The starting design is an antibody Fv set against the helices and loops of a helix-turn-helix domain-containing protein from Actinomycetota.

Target: MDEKVAKTPRPHMLDVDEVAELLRIKKGSAYEVIRKINAEQEARGRVVIRGRVRSDVFDALYFPEVD

Starting design: VH: QVQLVQSGAEVKKPGSSVKVSCKASGGIFGNAAVGWVRQAPGQGLEWVGSVTVSVGFANYARKFQGRVTITADKSSNIAYMELTSLRFEDTAVYYCARSDPRVRKNPFTPAGAILDVWGQGTTVTVSS VL: QSALTQPPSASGSPGQSVTISCTGTYNDNGVEIDFSWYQQHAGKVPKLMIFENSNRFSGVPDRFSGSKSGNTASLTVSGLQAEDEADYYCSSYDIVKITVVFGGGTKLTVL

Predicted complex (target, then binder):
């Protein structure tokens, strides 16, 4: 068998309960966060899943790495 | 010491568009956000919107939704704000400002909330 | 109409303390609102003074202090000096909408 290029891990998706817990907000507000992020992603031609948000995008907005 | 250097003054006619650039000098944007704030003559500060550079996520004040596009090119360390369908009321100084995540102490402070370094401003005059 | 209300002006004599208030609207998310304060001298760019209610930004003299009670932020300038004459803006953010708003500004005059 030939050598394989290392696969990129699939992005982790957060659900509404995870978003609410991470931001310490009500579930209704967590749905609003997910909708806002996904609307922007969809406007850029990216596939979104209703009620889910990519963790890499979410973390860049709320928990950005420092160095 | 990071500086934000903005493009030069613009004189525009009503109905046209303007695109202002903001370049980081002496550093990079990295994981920062770039906010845009305007100030009409004799008036206060007004937030226009921001972009989170690492992922290109942009968000706008409701007043500007549909007329403004804010982008960033992280490889060149330049952010842009484009405002379309210009009106006389858009005459203002437009500032870019960096929001560096290293400044915050509260992990719940979102990107773009704290504007720690400001550009020199770009005067946009809308005149017929 | 601004979501953050500041008095349009404040004044004091050298050596006095002056407090500038900033009142926001109630946020029914249950999330507490954090405030920042910016100083702008006439003809100059704004600069960050206070963030997250009470944290002084690097290089800001300790005579500048911030606090919050409920939806009202306060900036206190003690030992007032002539160079403190400037416009002062509060700002806050909406964690859900990821938006920022500024108050209308307070012109501080040193008599």
């Amino acid at each position: 068998m030939d050598e394989k290029v290392a696969k990129t891990p699939r992005p982790h998706m957060l659900d509404v309960d995870e978003v609410a817990e991470l931001l310490r907000i009500k579930k209704g507000s967590a749905y609003e966060v997910i909708r806002k992020i996904n609307a922007e992603q969809e406007a850029r031609g990216r596939v979104v899943i209703r009620g889910r948000v990519r963790s890499d995008v979410f973390d860049a907005l709320y928990f950005p790495e420092v160095d | 010491q990071v500086q934000l250097v903005q493009s030069g003054a613009e004189v525009k006619k009503p109905g046209s568009s303007v695109k202002v650039s903001c370049k980081a000098s002496g550093g990079i944007f990295g994981n920062a956000a770039v906010g845009w704030v305007r100030q009409a003559p004799g008036q206060g500060l007004e937030w226009v919107g921001s972009v989170t550079v690492s992922v290109g996520f942009a968000n706008y004040a409701r007043k500007f939704q549909g007329r403004v596009t804010i982008t960033a090119d992280k490889s060149s360390n330049i952010a842009y704000m484009e405002l379309t369908s210009l009106r006389f009321e858009d005459t203002a100084v437009y500032y870019c400002a960096r929001s560096d995540p290293r400044v915050r102490k509260n992990p719940f402070t979102p990107a773009g909330a704290i504007l720690d370094v400001w550009g020199q401003g770009t005067t946009v005059t809308v005149s017929s | 109409q601004s979501a953050l209300t500041q008095p349009p002006s404040a004044s004091g004599s050298p050596g006095q303390s002056v407090t500038i208030s900033c009142t926001g609207t109630y946020n029914d998310n249950g999330v507490e609102i954090d405030f920042s304060w910016y100083q702008q001298h006439a003809g100059k760019v704004p600069k960050l003074m206070i963030f997250e209610n009470s944290n002084r930004f690097s290089g800001v003299p300790d005579r500048f202090s911030g606090s919050k009670s409920g939806n009202t932020a306060s900036l206190t300038v003690s030992g007032l000096q002539a160079e403190d004459e400037a416009d002062y803006y509060c700002s806050s953010y909406d964690i859900v909408k990821i938006t920022v708003v500024f108050g209308g500004g307070t012109k501080l005059t040193v008599l």

All structures and binding effects described here are computed, not measured. Numbering is sequential along each chain.

CDR-H2 lies against target I37, E40, A60 and L61. CDR-H3 follows the target from L61 to V66 and also reaches L23 and R24, while CDR-L3 covers E32, V33 and Y62. Each variant is made from the best design so far, the incumbent. Binder residues are marked VH or VL, and unmarked residues belong to the target.

## VH A111->K / VL K97->G

VH A111, in CDR-H3, rests on L61 and shares a backbone hydrogen bond with it. VL K97, in CDR-L3, forms a salt bridge with E32. Next to the incumbent, this variant is predicted to bind far worse. The new lysine keeps the backbone bond and adds one to A60, but the contact with the L61 side chain, the salt bridge and the bond from VH N59 to K36 disappear. Either substitution could be responsible.

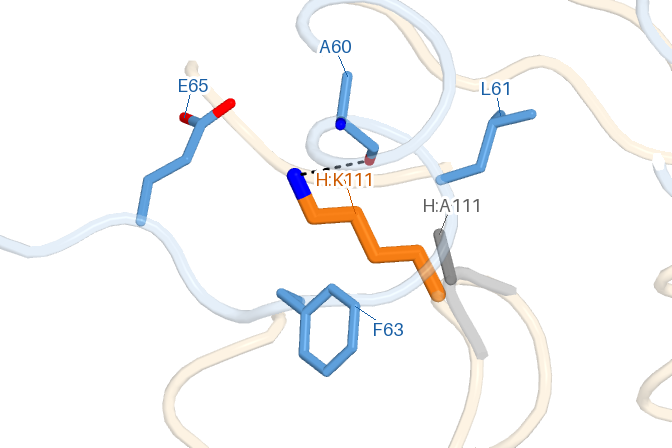
VH A111->K near target A60 and L61, with the old side chain gray, the new one orange and target residues blue. Only one of the repeated predictions is pictured each time, with dashes for its possible hydrogen bonds; a bond that most other predictions lack is treated as absent in the text.

## VH S54->K / VL V96->I

VH S54, in CDR-H2, only grazes A60, while VL V96 lies against E32 and V33. The sequence containing both substitutions is predicted to bind more tightly and becomes the incumbent. The lysine forms a salt bridge with E65, and the longer isoleucine extends along the helix to S29. Both plausibly help.

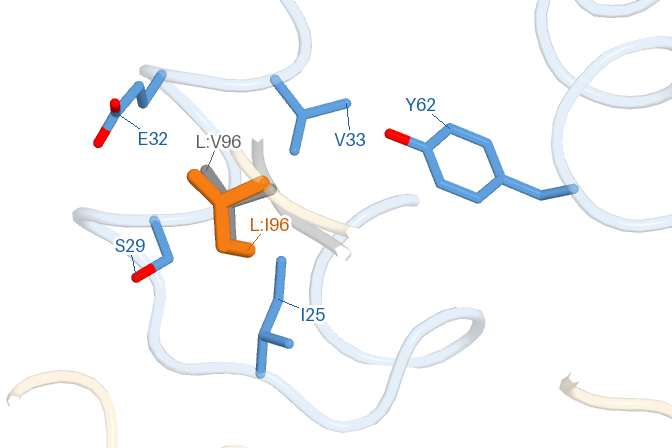
VL V96->I beside target S29, E32 and V33.

## VH P101->V / VH R104->L

Both CDR-H3 residues contact P64, and the arginine also hydrogen-bonds to its backbone. The variant is a worse predicted binder than the incumbent. Neither replacement holds a steady contact, and leucine cannot donate a side-chain hydrogen bond, so the hold on this target loop probably weakens.

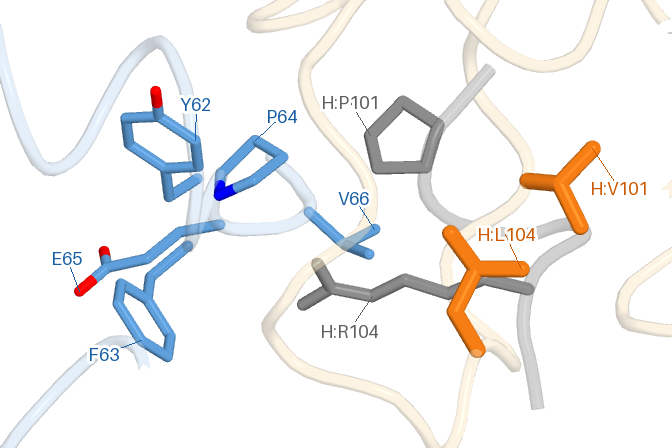
VH P101->V / VH R104->L near target P64 and V66.

## VH F57->M

VH F57, in CDR-H2, sits against I37, E40 and L61. With methionine in place, the binder underperforms the incumbent in the model. Methionine keeps these neighbours and adds V57, but VH N59 loses its bond to K36. A flexible chain may fill this site less well than a flat ring.

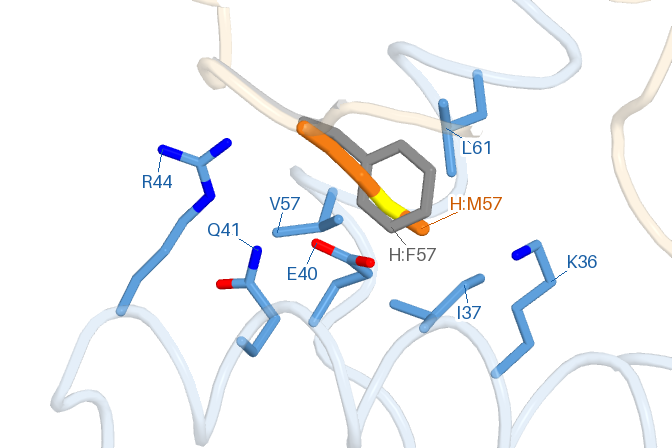
VH F57->M among target I37, E40, V57 and L61.

## VH T52->D / VH G56->S

In CDR-H2, VH T52 contacts A60 and L61, and VH G56 brushes E40 and R44. The computed consequence for complex formation is a large loss. The serine backbone bonds to R44 as VH V55 loses its own bond there, and the aspartate scarcely reaches A60 or L61. A charge facing this nonpolar patch is a likely cost, though losing glycine's flexibility may contribute.

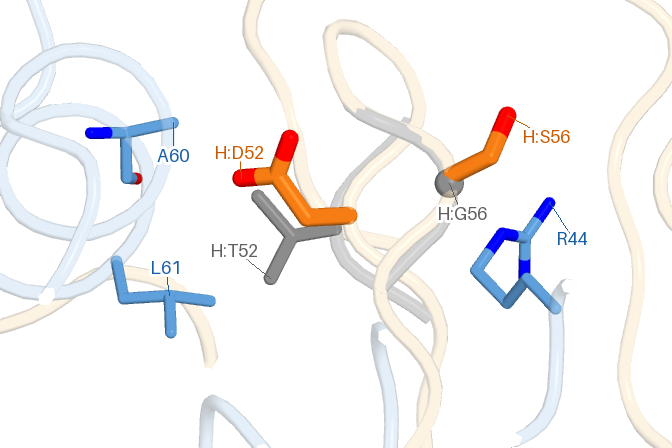
VH T52->D / VH G56->S near target R44, A60 and L61.

## VH F108->R

In the incumbent, this CDR-H3 phenylalanine lies against R24 and F63. The predicted outcome of the substitution is an improvement, and it is carried forward. Arginine keeps both contacts, and the VL D28 backbone gains a hydrogen bond to K26. The new charge sits close to the like charge of R24, so the contacts do not readily explain the gain.

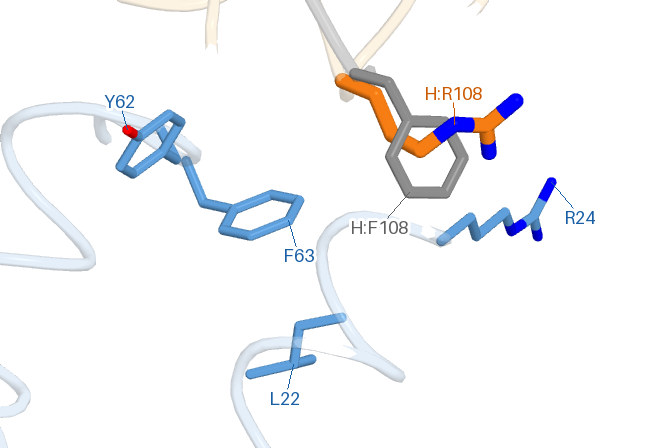
VH F108->R beside target R24 and F63.

## VH T52->F

The threonine still contacts A60 and L61. Next to the incumbent, the phenylalanine variant is predicted to bind better, and it takes over. The ring rests on L61 alone, while VL I98 gains contact with L61 and VH A111 with P64. A broad nonpolar face probably encloses the leucine more fully.

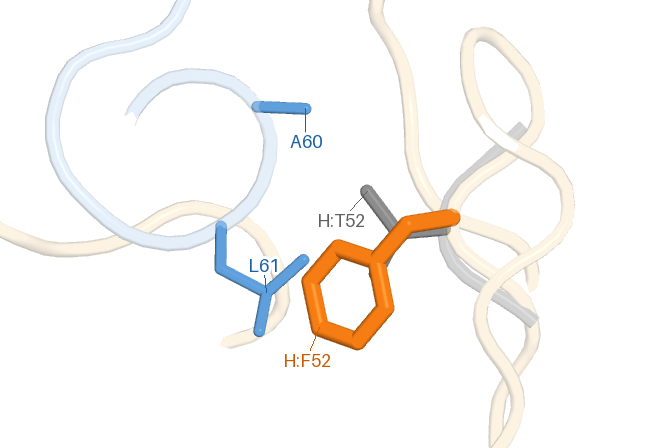
VH T52->F beside target A60 and L61.

## VH N59->D / VL I95->F

VH N59, in CDR-H2, hydrogen-bonds to K36, and the backbone of VL I95, in CDR-L3, bonds to Y62. This sequence is expected to bind more loosely than the incumbent. Aspartate makes a salt bridge with K36 and the ring reaches L23, I25 and Y62, but VL V31 loses I25. The ring may displace that neighbour, or the new charge may cost more to desolvate than it returns.

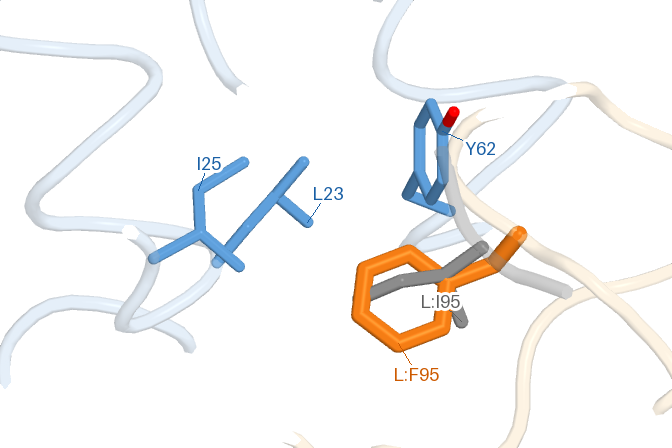
VL I95->F among target L23, I25 and Y62.

## VH F52->L / VH G56->E

VH F52 covers L61, and the VH G56 backbone now bonds to R44. The variant is modelled as a worse binder than the incumbent. Leucine contacts A60 and L61, and glutamate gains a salt bridge and a backbone bond with R46. However, VH V55 loses its bond to R44, and CDR-H3 loses contacts with P64 and V66. Removing either the ring or the glycine may unsettle the fit.

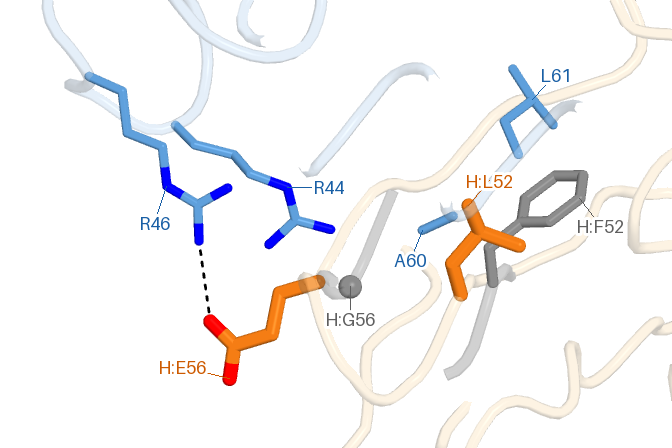
VH G56->E / VH F52->L near target R44, R46 and L61.

## VH P101->V

The proline now contacts P64 and V66. With valine in place, the binder roughly matches the incumbent in the prediction, and proline stays. Valine keeps both contacts. This suggests that VH R104->L drove the earlier paired loss, although the background has since changed.

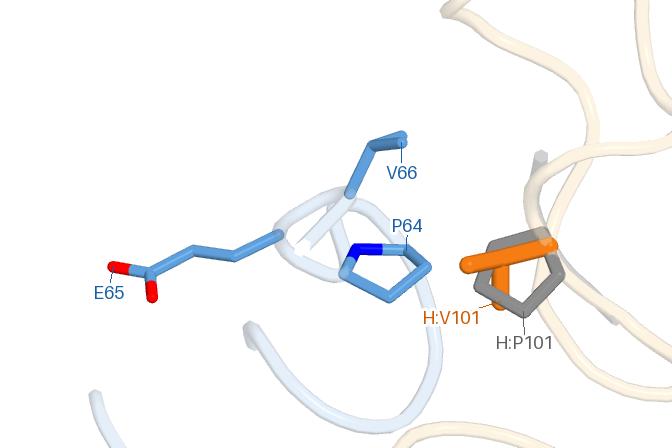
VH P101->V beside target P64 and V66.

## VL K97->R

By now the lysine only skims E32 and K36. The computed effect on complex formation is negligible, and lysine is retained. Arginine restores a salt bridge with E32, but competition from water may leave that pair worth little.

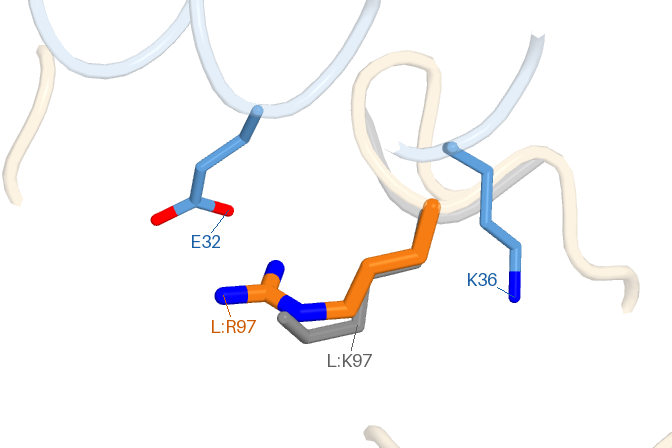
VL K97->R near target E32 and K36.

## VL I95->V

The isoleucine engages Y62 through its backbone. The predicted outcome is essentially no change, so the incumbent stands. Valine preserves the hydrogen bond and adds contact with Y62, suggesting that either branched side chain suffices.

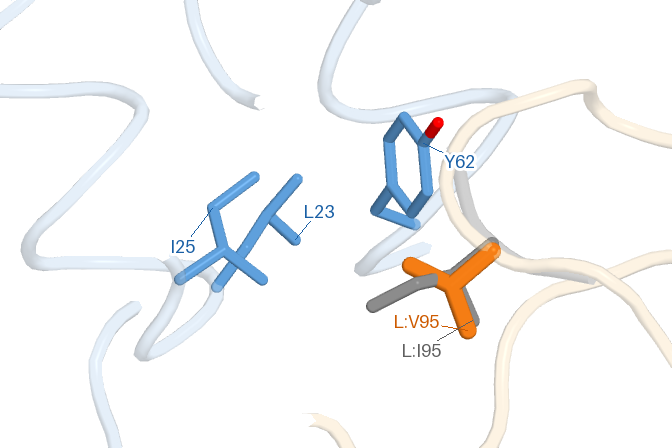
VL I95->V beside target Y62.

## VH F52->Y / VL I95->V

These residues contact L61 and Y62, respectively. Next to the incumbent, the variant is predicted to bind about equally well and is not adopted. Both contacts survive. Since the valine is neutral alone, the added hydroxyl appears to be tolerated.

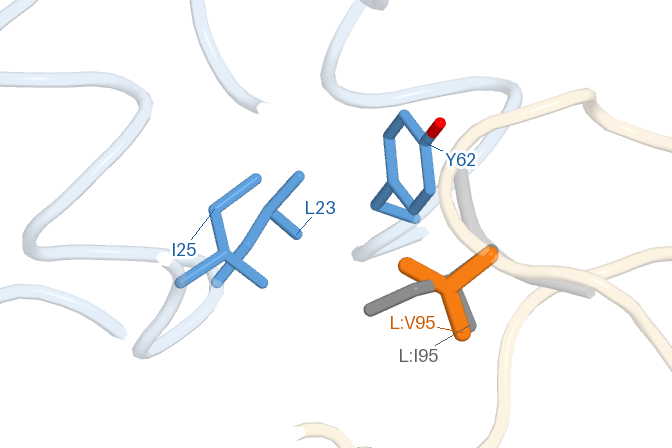
VL I95->V, from the paired variant, near target L23, I25 and Y62.

## VH F52->V / VH A58->T

VH F52 rests on L61, while VH A58, in CDR-H2, bonds to E40 through its backbone. This sequence is predicted to bind more loosely. Threonine adds a side-chain bond to E40 and valine contacts A60 and L61, but VH V55 loses V57 and VH A111 loses P64. The missing ring may outweigh the added bond.

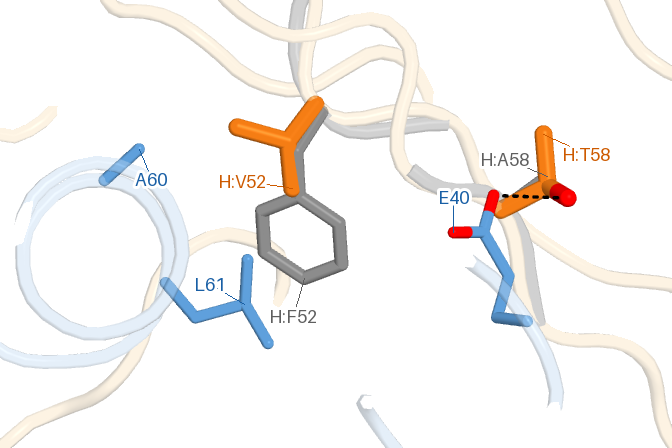
VH F52->V / VH A58->T near target E40, A60 and L61.

## VH R102->L

This CDR-H3 arginine lies against V66. The variant is about as good a predicted binder as the incumbent, which remains. Leucine keeps the contact, so the arginine probably contributes through its aliphatic stem rather than its charge.

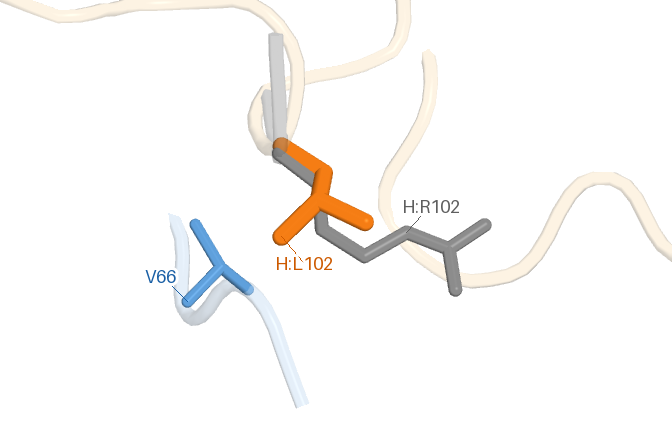
VH R102->L beside target V66.

## VH F57->A

The ring spans I37, E40 and L61. With alanine in place, the binder is expected to underperform the incumbent. The methyl group makes only glancing contacts, and the VH V55 backbone bond shifts from R44 to R46. As with methionine, the site seems less well filled.

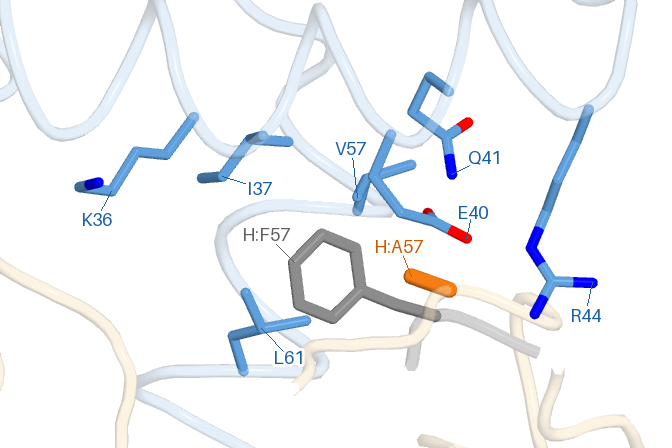
VH F57->A among target I37, E40, R44 and L61.

## VH F52->V / VL I96->V

VH F52 contacts L61, and VL I96 lies along S29, E32 and V33. The modelled consequence for complex formation is a loss. VL V96 keeps the same neighbours, whereas VH V52, touching A60 and L61, again coincides with VH V55 losing V57 and VH A111 losing P64. The repetition points to the lost ring, although valine is never tested there alone.

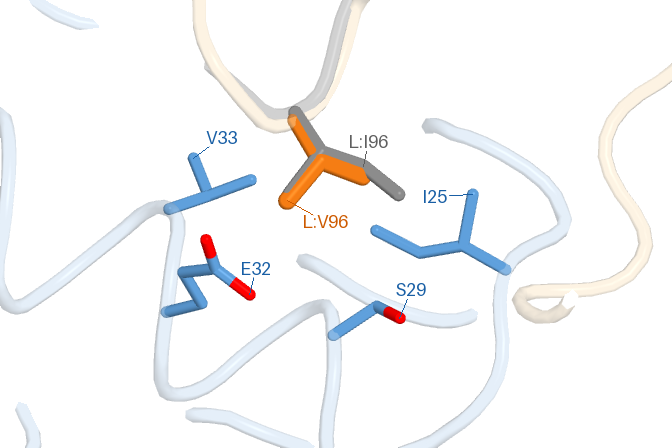
VL I96->V beside target S29, E32 and V33.

## The resulting design and what the target favors

The best design carries VH T52->F / VH S54->K / VH F108->R / VL V96->I. It is predicted to bind far better than the start, with a confidently modelled interface.

Final design: VH: QVQLVQSGAEVKKPGSSVKVSCKASGGIFGNAAVGWVRQAPGQGLEWVGSVFVKVGFANYARKFQGRVTITADKSSNIAYMELTSLRFEDTAVYYCARSDPRVRKNPRTPAGAILDVWGQGTTVTVSS VL: QSALTQPPSASGSPGQSVTISCTGTYNDNGVEIDFSWYQQHAGKVPKLMIFENSNRFSGVPDRFSGSKSGNTASLTVSGLQAEDEADYYCSSYDIIKITVVFGGGTKLTVL

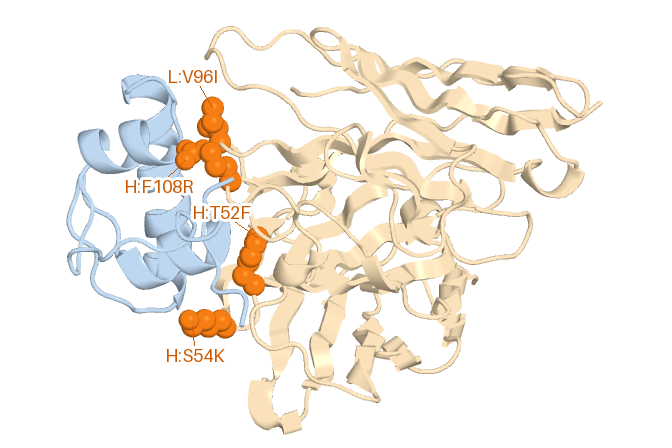
The final complex, with the target pale blue, the binder pale orange and the side chains that differ from the start as orange spheres.

The predictions favor aromatic cover for L61, with phenylalanine or tyrosine at VH 52 and phenylalanine at VH 57, which also reaches I37 and E40. They favor arginine at VH 108, which in the final model hydrogen-bonds to the L22 backbone, and probably at VH 104, beside P64. Lysine at VH 54 and isoleucine at VL 96 are supported only as a pair, and the salt bridge to E65 is absent from the final model. VH 101, VH 102 and VL 95 accept the modest aliphatic replacements tried, and VL 97 accepts arginine.

Backbone hydrogen bonds to E40, R44, L61 and Y62 complete the interface. Keeping glycine at VH 56 and alanine at VH 111 looks prudent, though both are changed only in pairs. The predictions argue against charged side chains facing L61, and against giving up a ring there even when a salt bridge or hydrogen bond is gained nearby.